The starting design was an antibody Fv set against Immunity protein 50 from Flavobacteriales.

Target: MKMNLSELILERKISDIKIGDNLNHNIEIIKEEEGDIPCIAGFYIRDYFFEIIVAKGIVVGIQFDFQYETRELSFLKFGDVEIVLSENTSLKNFKNFLDKVDIEFETVESKLESTKVILKKSNSSFYFDDENFKLFKLRVF

Starting design: VH: QVQLKESGPGILQPSQTLSLTCSFSGFSLSFKLFAASWIRQPSGKGLEWLAHIFGDDSAYYNPSLKSRLKISKDTSNNQVFLKITSVDTADTATYYCVQRPGVYWGQGTSVTVSS VL: DIVLTQSPGSLAVSLGQRATISCRASESYKSNKKIAIHWYQQKPGQPPKLLIYRNSNRVSGIPDRFSGSGSRTDFTLTINPVEADDVATYYCQQNKNHQMTFGAGTKLEIK

Predicted structure:
Amino acid sequence: MKMNLSELILERKISDIKIGDNLNHNIEIIKEEEGDIPCIAGFYIRDYFFEIIVAKGIVVGIQFDFQYETRELSFLKFGDVEIVLSENTSLKNFKNFLDKVDIEFETVESKLESTKVILKKSNSSFYFDDENFKLFKLRVF
Amino acid sequence: QVQLKESGPGILQPSQTLSLTCSFSGFSLSFKLFAASWIRQPSGKGLEWLAHIFGDDSAYYNPSLKSRLKISKDTSNNQVFLKITSVDTADTATYYCVQRPGVYWGQGTSVTVSS
Amino acid sequence: DIVLTQSPGSLAVSLGQRATISCRASESYKSNKKIAIHWYQQKPGQPPKLLIYRNSNRVSGIPDRFSGSGSRTDFTLTINPVEADDVATYYCQQNKNHQMTFGAGTKLEIK
Repeated sequence: MKMNLSELILERKISDIKIGDNLNHNIEIIKEEEGDIPCIAGFYIRDYFFEIIVAKGIVVGIQFDFQYETRELSFLKFGDVEIVLSENTSLKNFKNFLDKVDIEFETVESKLESTKVILKKSNSSFYFDDENFKLFKLRVF
Repeated sequence: QVQLKESGPGILQPSQTLSLTCSFSGFSLSFKLFAASWIRQPSGKGLEWLAHIFGDDSAYYNPSLKSRLKISKDTSNNQVFLKITSVDTADTATYYCVQRPGVYWGQGTSVTVSS
Repeated sequence: DIVLTQSPGSLAVSLGQRATISCRASESYKSNKKIAIHWYQQKPGQPPKLLIYRNSNRVSGIPDRFSGSGSRTDFTLTINPVEADDVATYYCQQNKNHQMTFGAGTKLEIK
């Protein structure tokens, strides 16, 4: 079964976890807040491990790393157009998809780090390796 | 705060079925993102994973033991169960339940299979 | 299937010195895929305690003297400086295809 990440981008939520809500107390905290370092919680949907950035008990961000062991593919679908997202998704193919679905984005390149594609309206960032240009992280605020 | 507590028979005979219960407090098993595991450890030895169960009742088993294992849950009583059929002395161990990602562990329950 | 091999099986370290524990995976994933190694500490009569998740991320309440590193197939837990409270067995662990596997463990003792 594929993981649909469109809801996370469009509605800033995954399952019953929504940015702006109080963190459900059933969700396991892995890192407590420490100074300026935010609290991190985490949960699984099958093999998909999501991290939740928490500030003062509020969900302020959700992130997902495509490089860790998930057997199932994830995807985005906007209207009738979809793209598979995995650690093999190229920067070029991702940009072509965004152009096809007419979504505004900004590309930010950082030397010796990564190339970030920012979807301006949803405050979503897709991170691509600066050597092989493959997707490795999604972060939504 | 989440707490897990295992319970089991303590001692049983070869060929019997081992039944284990993990009781949760501070957590509701009706939560859709629930995930728990059973792990065992023979005295003085390493850790061996047995099974996972998720909120949707999907279950996964250690392939070398799969034919003897059954994991289940009772959402209304906040309990997770593990059954191991046809036990022998190799099943003697401390049995742990753990909530994934793995911060919350039970204290373990000792099981001895004696002839 | 990924087999985790820990070394050494045991080590004795003087207080204040560095302890280095190795975990080697039997294979790496292709392309960009990473093996997520988790490290546990277990003291006698207690359940395992998660120290490090996903190779290098320290769990809340774990002292700075514990650190994890490594890539591809070679992973390391470092304890520096070693304190008396660190006497325990340490396990590395990974998941693949819903299957958890653990290294055989490394016992740390004080000289």

All structures and binding outcomes here were predicted, with no measurements behind them. Numbering runs sequentially along each chain; binder residues are marked heavy or light, and unmarked residues are the target's.

Heavy CDR1 lay against N26, I27, F43 and I45, while heavy CDR3 covered E28, I30, Y44 and F49. Light CDR1 met Q67, Y68 and E87, and light CDR2 paired backbones with I30.

The first mutant changed heavy G to D at position 26, where glycine only grazed H25 and N26. Following this mutation, the binder was predicted to bind about as tightly as the start. Aspartate remained equally peripheral and was not kept.

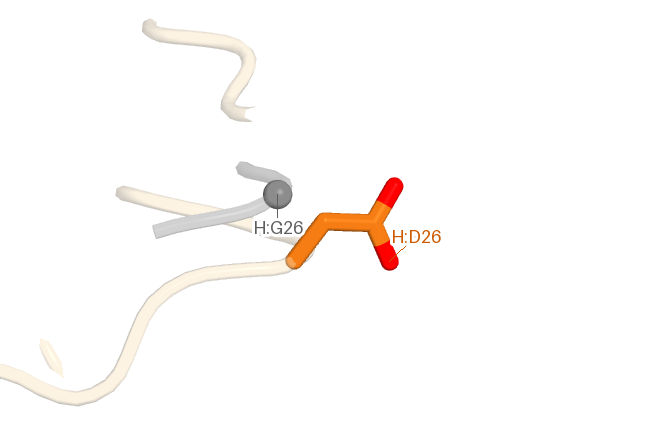
Heavy G to D at position 26, with old side chains gray, new ones orange and target residues blue, though none is near enough to appear here. Each close-up shows one of several predicted models, with close polar atoms joined by dashes; the discussion ignores those that don't recur across predictions.

Light N to R at position 95 replaced a residue whose backbone hydrogen-bonded to E69. What followed for predicted binding was severe impairment. No reliable pose emerged, so any explanation is tentative: arginine may have been too long for this site.

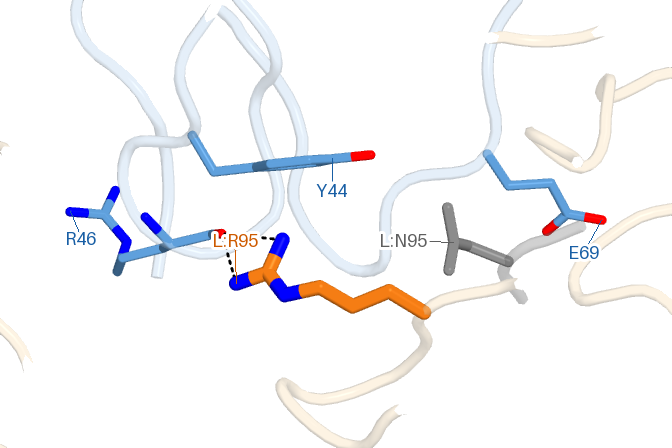
Light N to R at position 95, with target Y44, R46 and E69.

Heavy K to M at position 32 removed a lysine that brushed D16. Compared with the current lead, still the starting design, the mutant showed a loss of predicted affinity. Methionine brushed D16 too, so contacts did not explain this; longer-range charge attraction may have mattered.

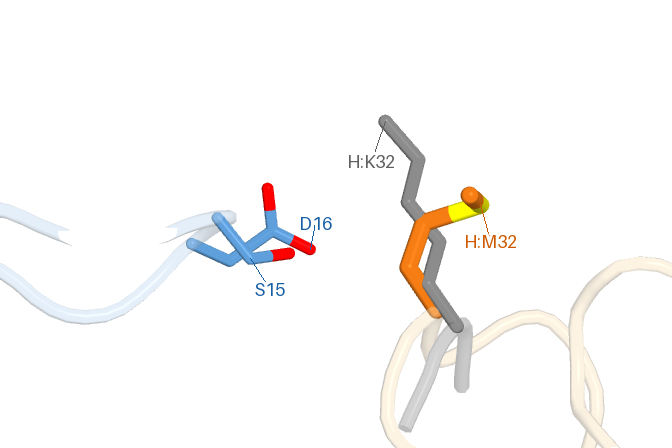
Heavy K to M at position 32, with target S15 and D16.

Heavy P to I at position 101 altered a CDR3 residue resting on E28, I30 and F49. With this mutation, the binder was predicted to bind much more tightly, and it became the current lead. Isoleucine also reached G42 and Y44, and both its backbone and that of heavy R100 hydrogen-bonded to E28. Proline lacks a backbone NH, so supplying one probably helped the loop grip the glutamate.

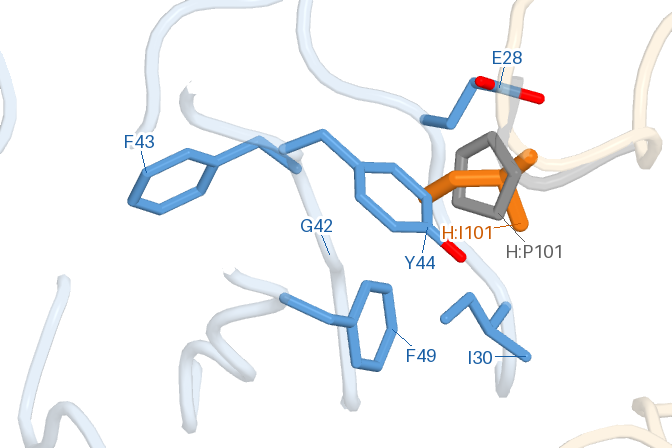
Heavy P to I at position 101, with target E28, I30, G42, F43, Y44 and F49.

Heavy F to Y at position 54 came with heavy S to E at position 58; neither CDR2 residue held a steady contact in the current lead. The computed result was enhanced binding, and both were carried forward. Both new residues lay against R46, the tyrosine hydrogen-bonding to its backbone, while heavy D56 gained a salt bridge to it. More acidic surroundings plausibly suited this arginine.

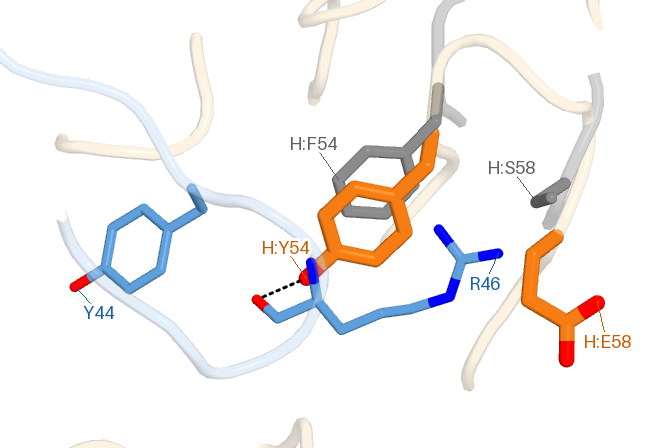
Heavy F to Y at position 54 and S to E at position 58, with target Y44 and R46.

Heavy F to Y at position 31 was paired with heavy L to N at position 33. The phenylalanine had touched N24, N26 and I27, the leucine S15, I17, F43 and I45. Against the current lead, predicted affinity was essentially unchanged, and neither was kept. Tyrosine shifted to D16 and H25, while asparagine packed only against F43. New backbone hydrogen bonds to S15 and D16 may have offset the lost packing.

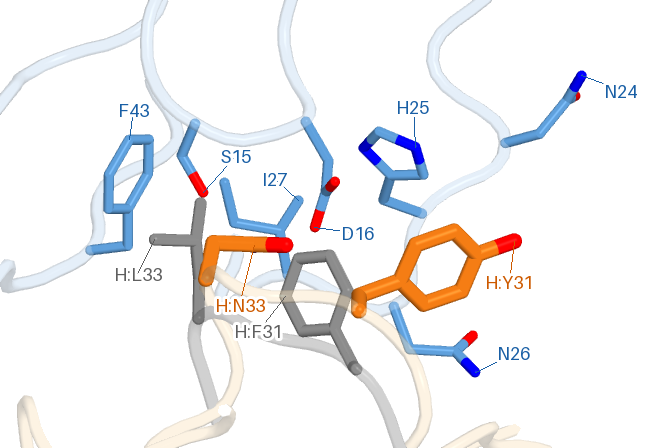
Heavy F to Y at position 31 and L to N at position 33, with target S15, D16, N24, H25, N26, I27 and F43.

Heavy L to Y at position 33 replaced the same leucine, alongside light K to R at position 34, whose lysine hydrogen-bonded to Q67 and touched Y68. After these mutations, the binder was expected to bind less tightly. Tyrosine missed I17, and arginine kept the packing but lost the hydrogen bonds. Either change could have been responsible.

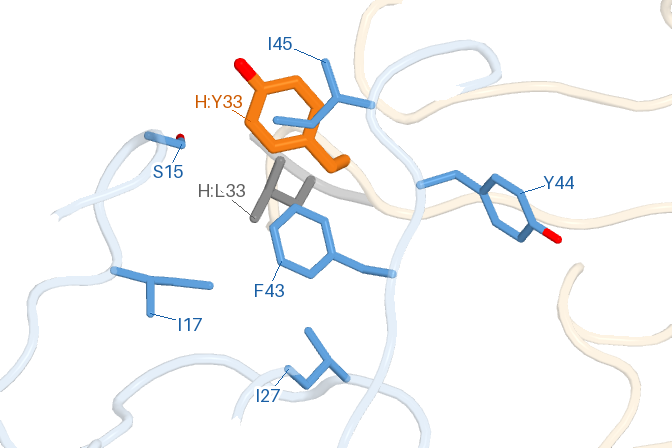
Heavy L to Y at position 33, with target S15, I17, I27, F43, Y44 and I45.

Heavy Y to N at position 60 accompanied light S to R at position 60. The tyrosine had rested on R46; the serine had followed the strand from I30 to E32. The predicted consequence was impaired binding. Asparagine made no lasting contact, and although arginine formed a salt bridge with E28, heavy Q99 and heavy R100 lost their hold there. Uncovering R46 or competing for E28 might explain the decline.

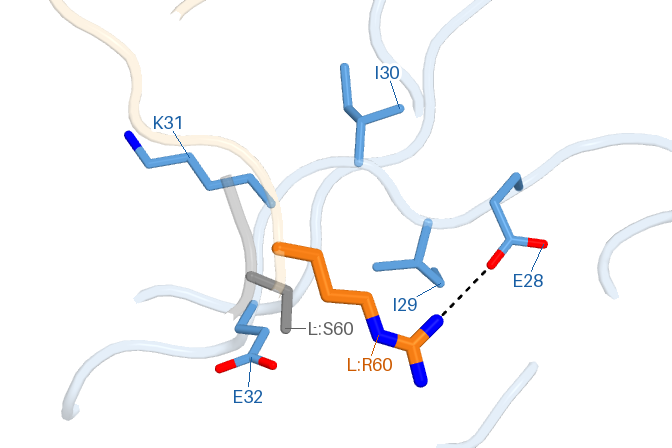
Light S to R at position 60, with target E28, I29, I30, K31 and E32.

Heavy F to H at position 27 was combined with light H to G at position 98; the old residues touched N26 and D47, respectively. Relative to the current lead, this mutant gained predicted affinity and took its place. The new histidine kept the packing and added a hydrogen bond to the N26 backbone, while glycine retained only a backbone bond to D47. The polar ring or a more flexible light CDR3 may have helped, but neither was tested alone.

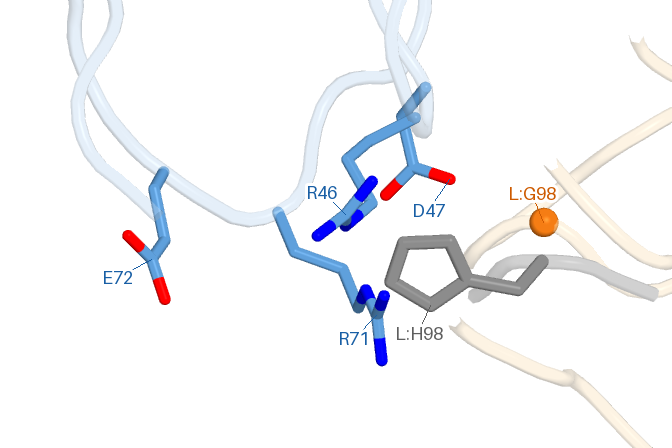
Light H to G at position 98, with target R46, D47, R71 and E72.

Heavy Y to W at position 54 replaced the tyrosine bonded to the R46 backbone. So mutated, the binder was predicted to bind about as tightly as the current lead, which stayed. Tryptophan lost that bond but touched Y44 as well as R46, perhaps an even trade.

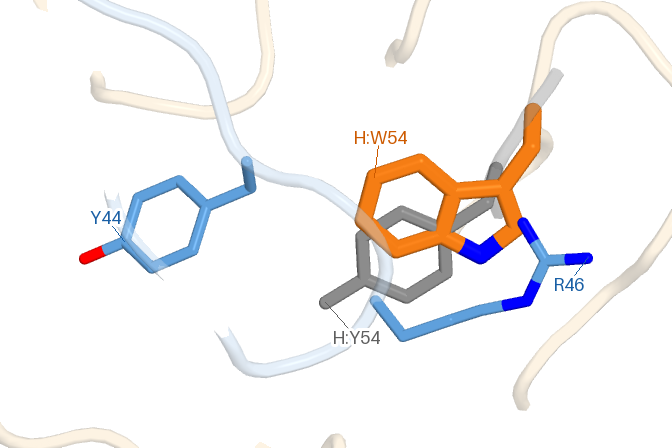
Heavy Y to W at position 54, with target Y44 and R46.

Heavy I to P at position 101 restored proline where isoleucine bonded to E28, while light I to M at position 35 changed a residue skimming Y68. What followed was weaker modelled binding. Methionine stayed marginal, and proline kept the packing, but it and heavy R100 lost their backbone bonds to E28. This again suggested that the backbone NH mattered, although methionine could have contributed.

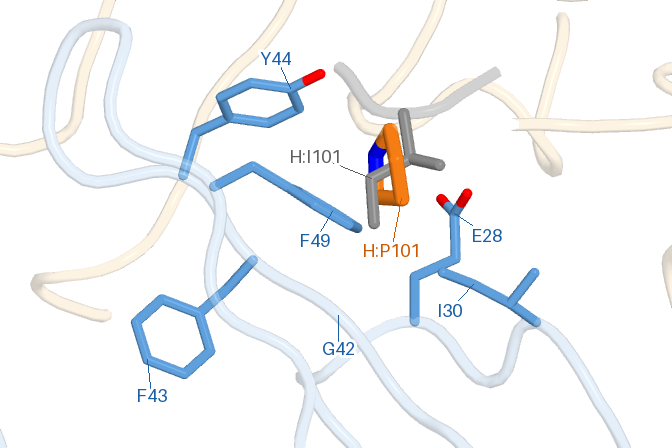
Heavy I to P at position 101, with target E28, I30, G42, F43, Y44 and F49.

Light Y to W at position 53 enlarged a framework residue that touched I30 and F49 and hydrogen-bonded to E51. Compared with the current lead, the mutant showed no clear change in computed affinity and was set aside. Tryptophan exchanged E51 for Y44, possibly balancing a lost polar bond with aromatic contact.

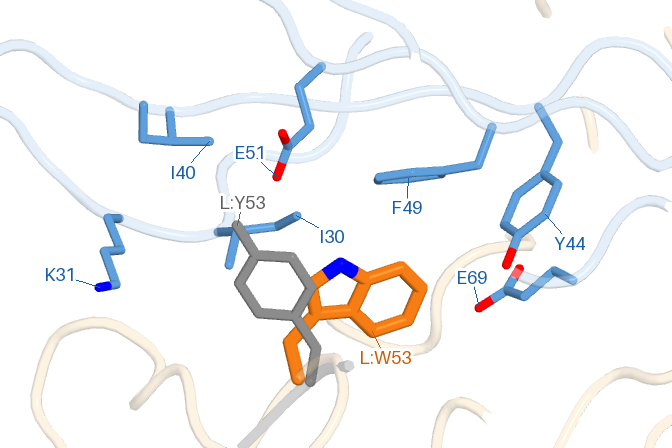
Light Y to W at position 53, with target I30, K31, I40, Y44, F49, E51 and E69.

Light K to F at position 96 changed a CDR3 residue that scarcely reached E69. Afterward, the binder was expected to bind about as tightly, so the current lead stood. Phenylalanine settled against R71 and light CDR1 rearranged its hydrogen bonds, apparently without net benefit.

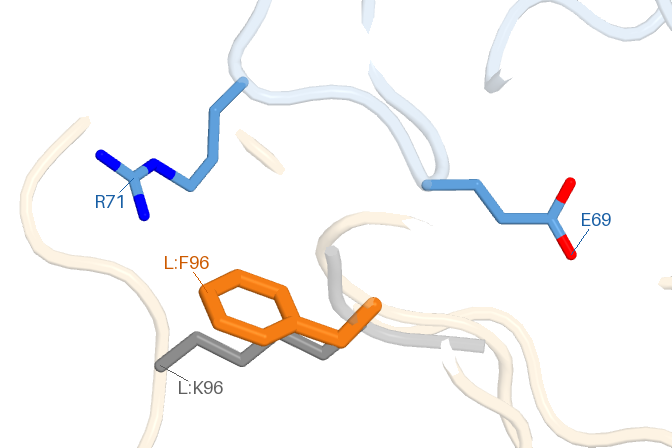
Light K to F at position 96, with target E69 and R71.

Heavy Y to E at position 104 removed a ring that leaned on E28 and hydrogen-bonded to the I29 backbone. The mutation had no net effect on predicted binding and was not retained. Glutamate bonded to E28 through its backbone, suggesting that the ring was dispensable.

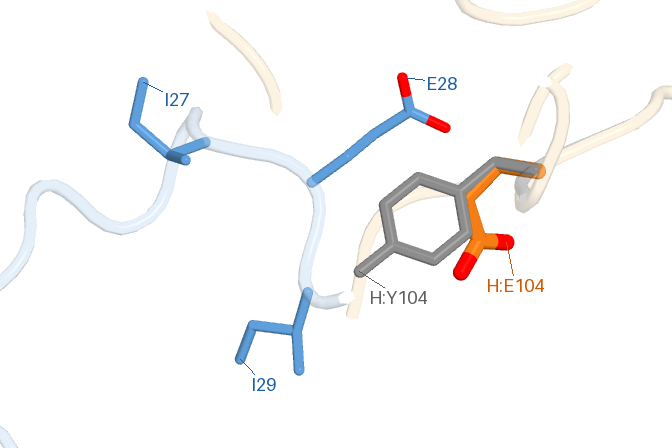
Heavy Y to E at position 104, with target I27, E28 and I29.

Heavy Y to P at position 60 joined light S to D at position 60. The tyrosine now touched R46 and R71, and the serine still ran alongside I30 to E32. Predicted affinity roughly matched that of the current lead, which remained. Proline lost the tyrosine's contacts, while aspartate preserved the serine's. A new salt bridge from heavy E58 to R46 may have compensated.

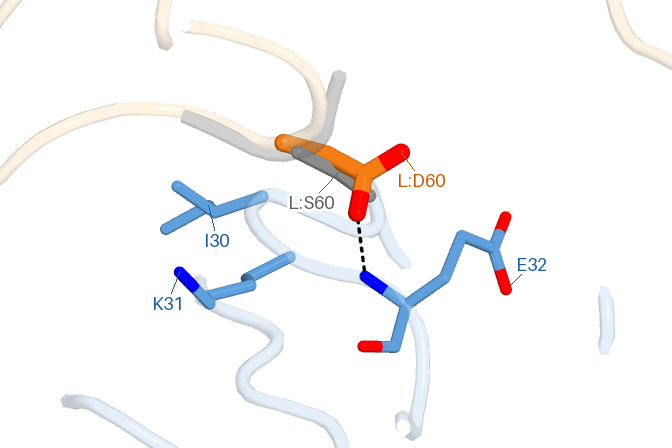
Light S to D at position 60, with target I30, K31 and E32.

Heavy Y to F at position 54 removed the hydroxyl bonded to the R46 backbone. No net effect on computed binding followed, and tyrosine was retained. Phenylalanine still lay against R46, hinting that the earlier paired gain owed more to heavy E58 than to the hydroxyl.

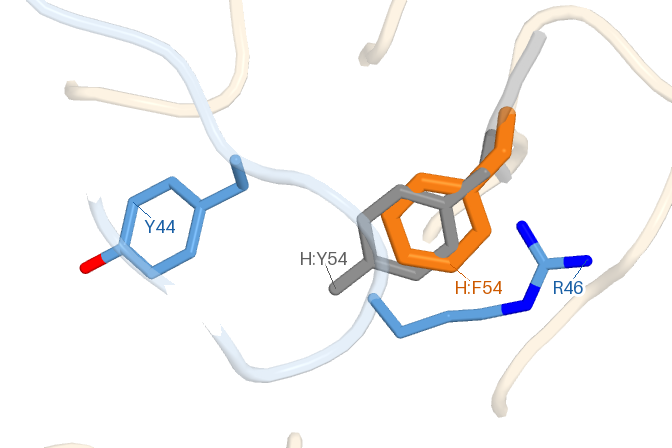
Heavy Y to F at position 54, with target Y44 and R46.

The best design overall carried heavy H27, heavy Y54, heavy E58, heavy I101 and light G98. It had a confidently modelled interface and was predicted to bind far better than the start.

Final design: VH: QVQLKESGPGILQPSQTLSLTCSFSGHSLSFKLFAASWIRQPSGKGLEWLAHIYGDDEAYYNPSLKSRLKISKDTSNNQVFLKITSVDTADTATYYCVQRIGVYWGQGTSVTVSS VL: DIVLTQSPGSLAVSLGQRATISCRASESYKSNKKIAIHWYQQKPGQPPKLLIYRNSNRVSGIPDRFSGSGSRTDFTLTINPVEADDVATYYCQQNKNGQMTFGAGTKLEIK

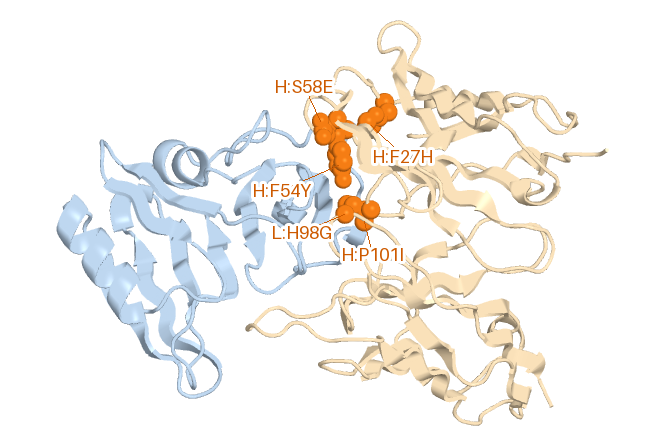
The final complex, with the target pale blue, the binder pale orange and side chains differing from the start as orange spheres.

Above all, the predictions favored a heavy CDR3 offering backbone hydrogen bonds to E28, with a hydrophobic residue bearing a backbone NH at heavy 101, over I30, Y44 and F49. Around R46 they favored acidic residues at heavy 56 and 58, with F, Y or W serving similarly at heavy 54. Heavy H27 and light G98 were favored as a pair. Light 60 accepted serine or aspartate beside the I30 strand, and light 53 either aromatic tried.

The predictions argued against arginine at light 95, proline at heavy 101 and methionine in place of heavy K32. Less certainly, since these came in paired mutants, they disfavored bulkier residues at heavy 33, light 34 and light 60, and asparagine at heavy 60.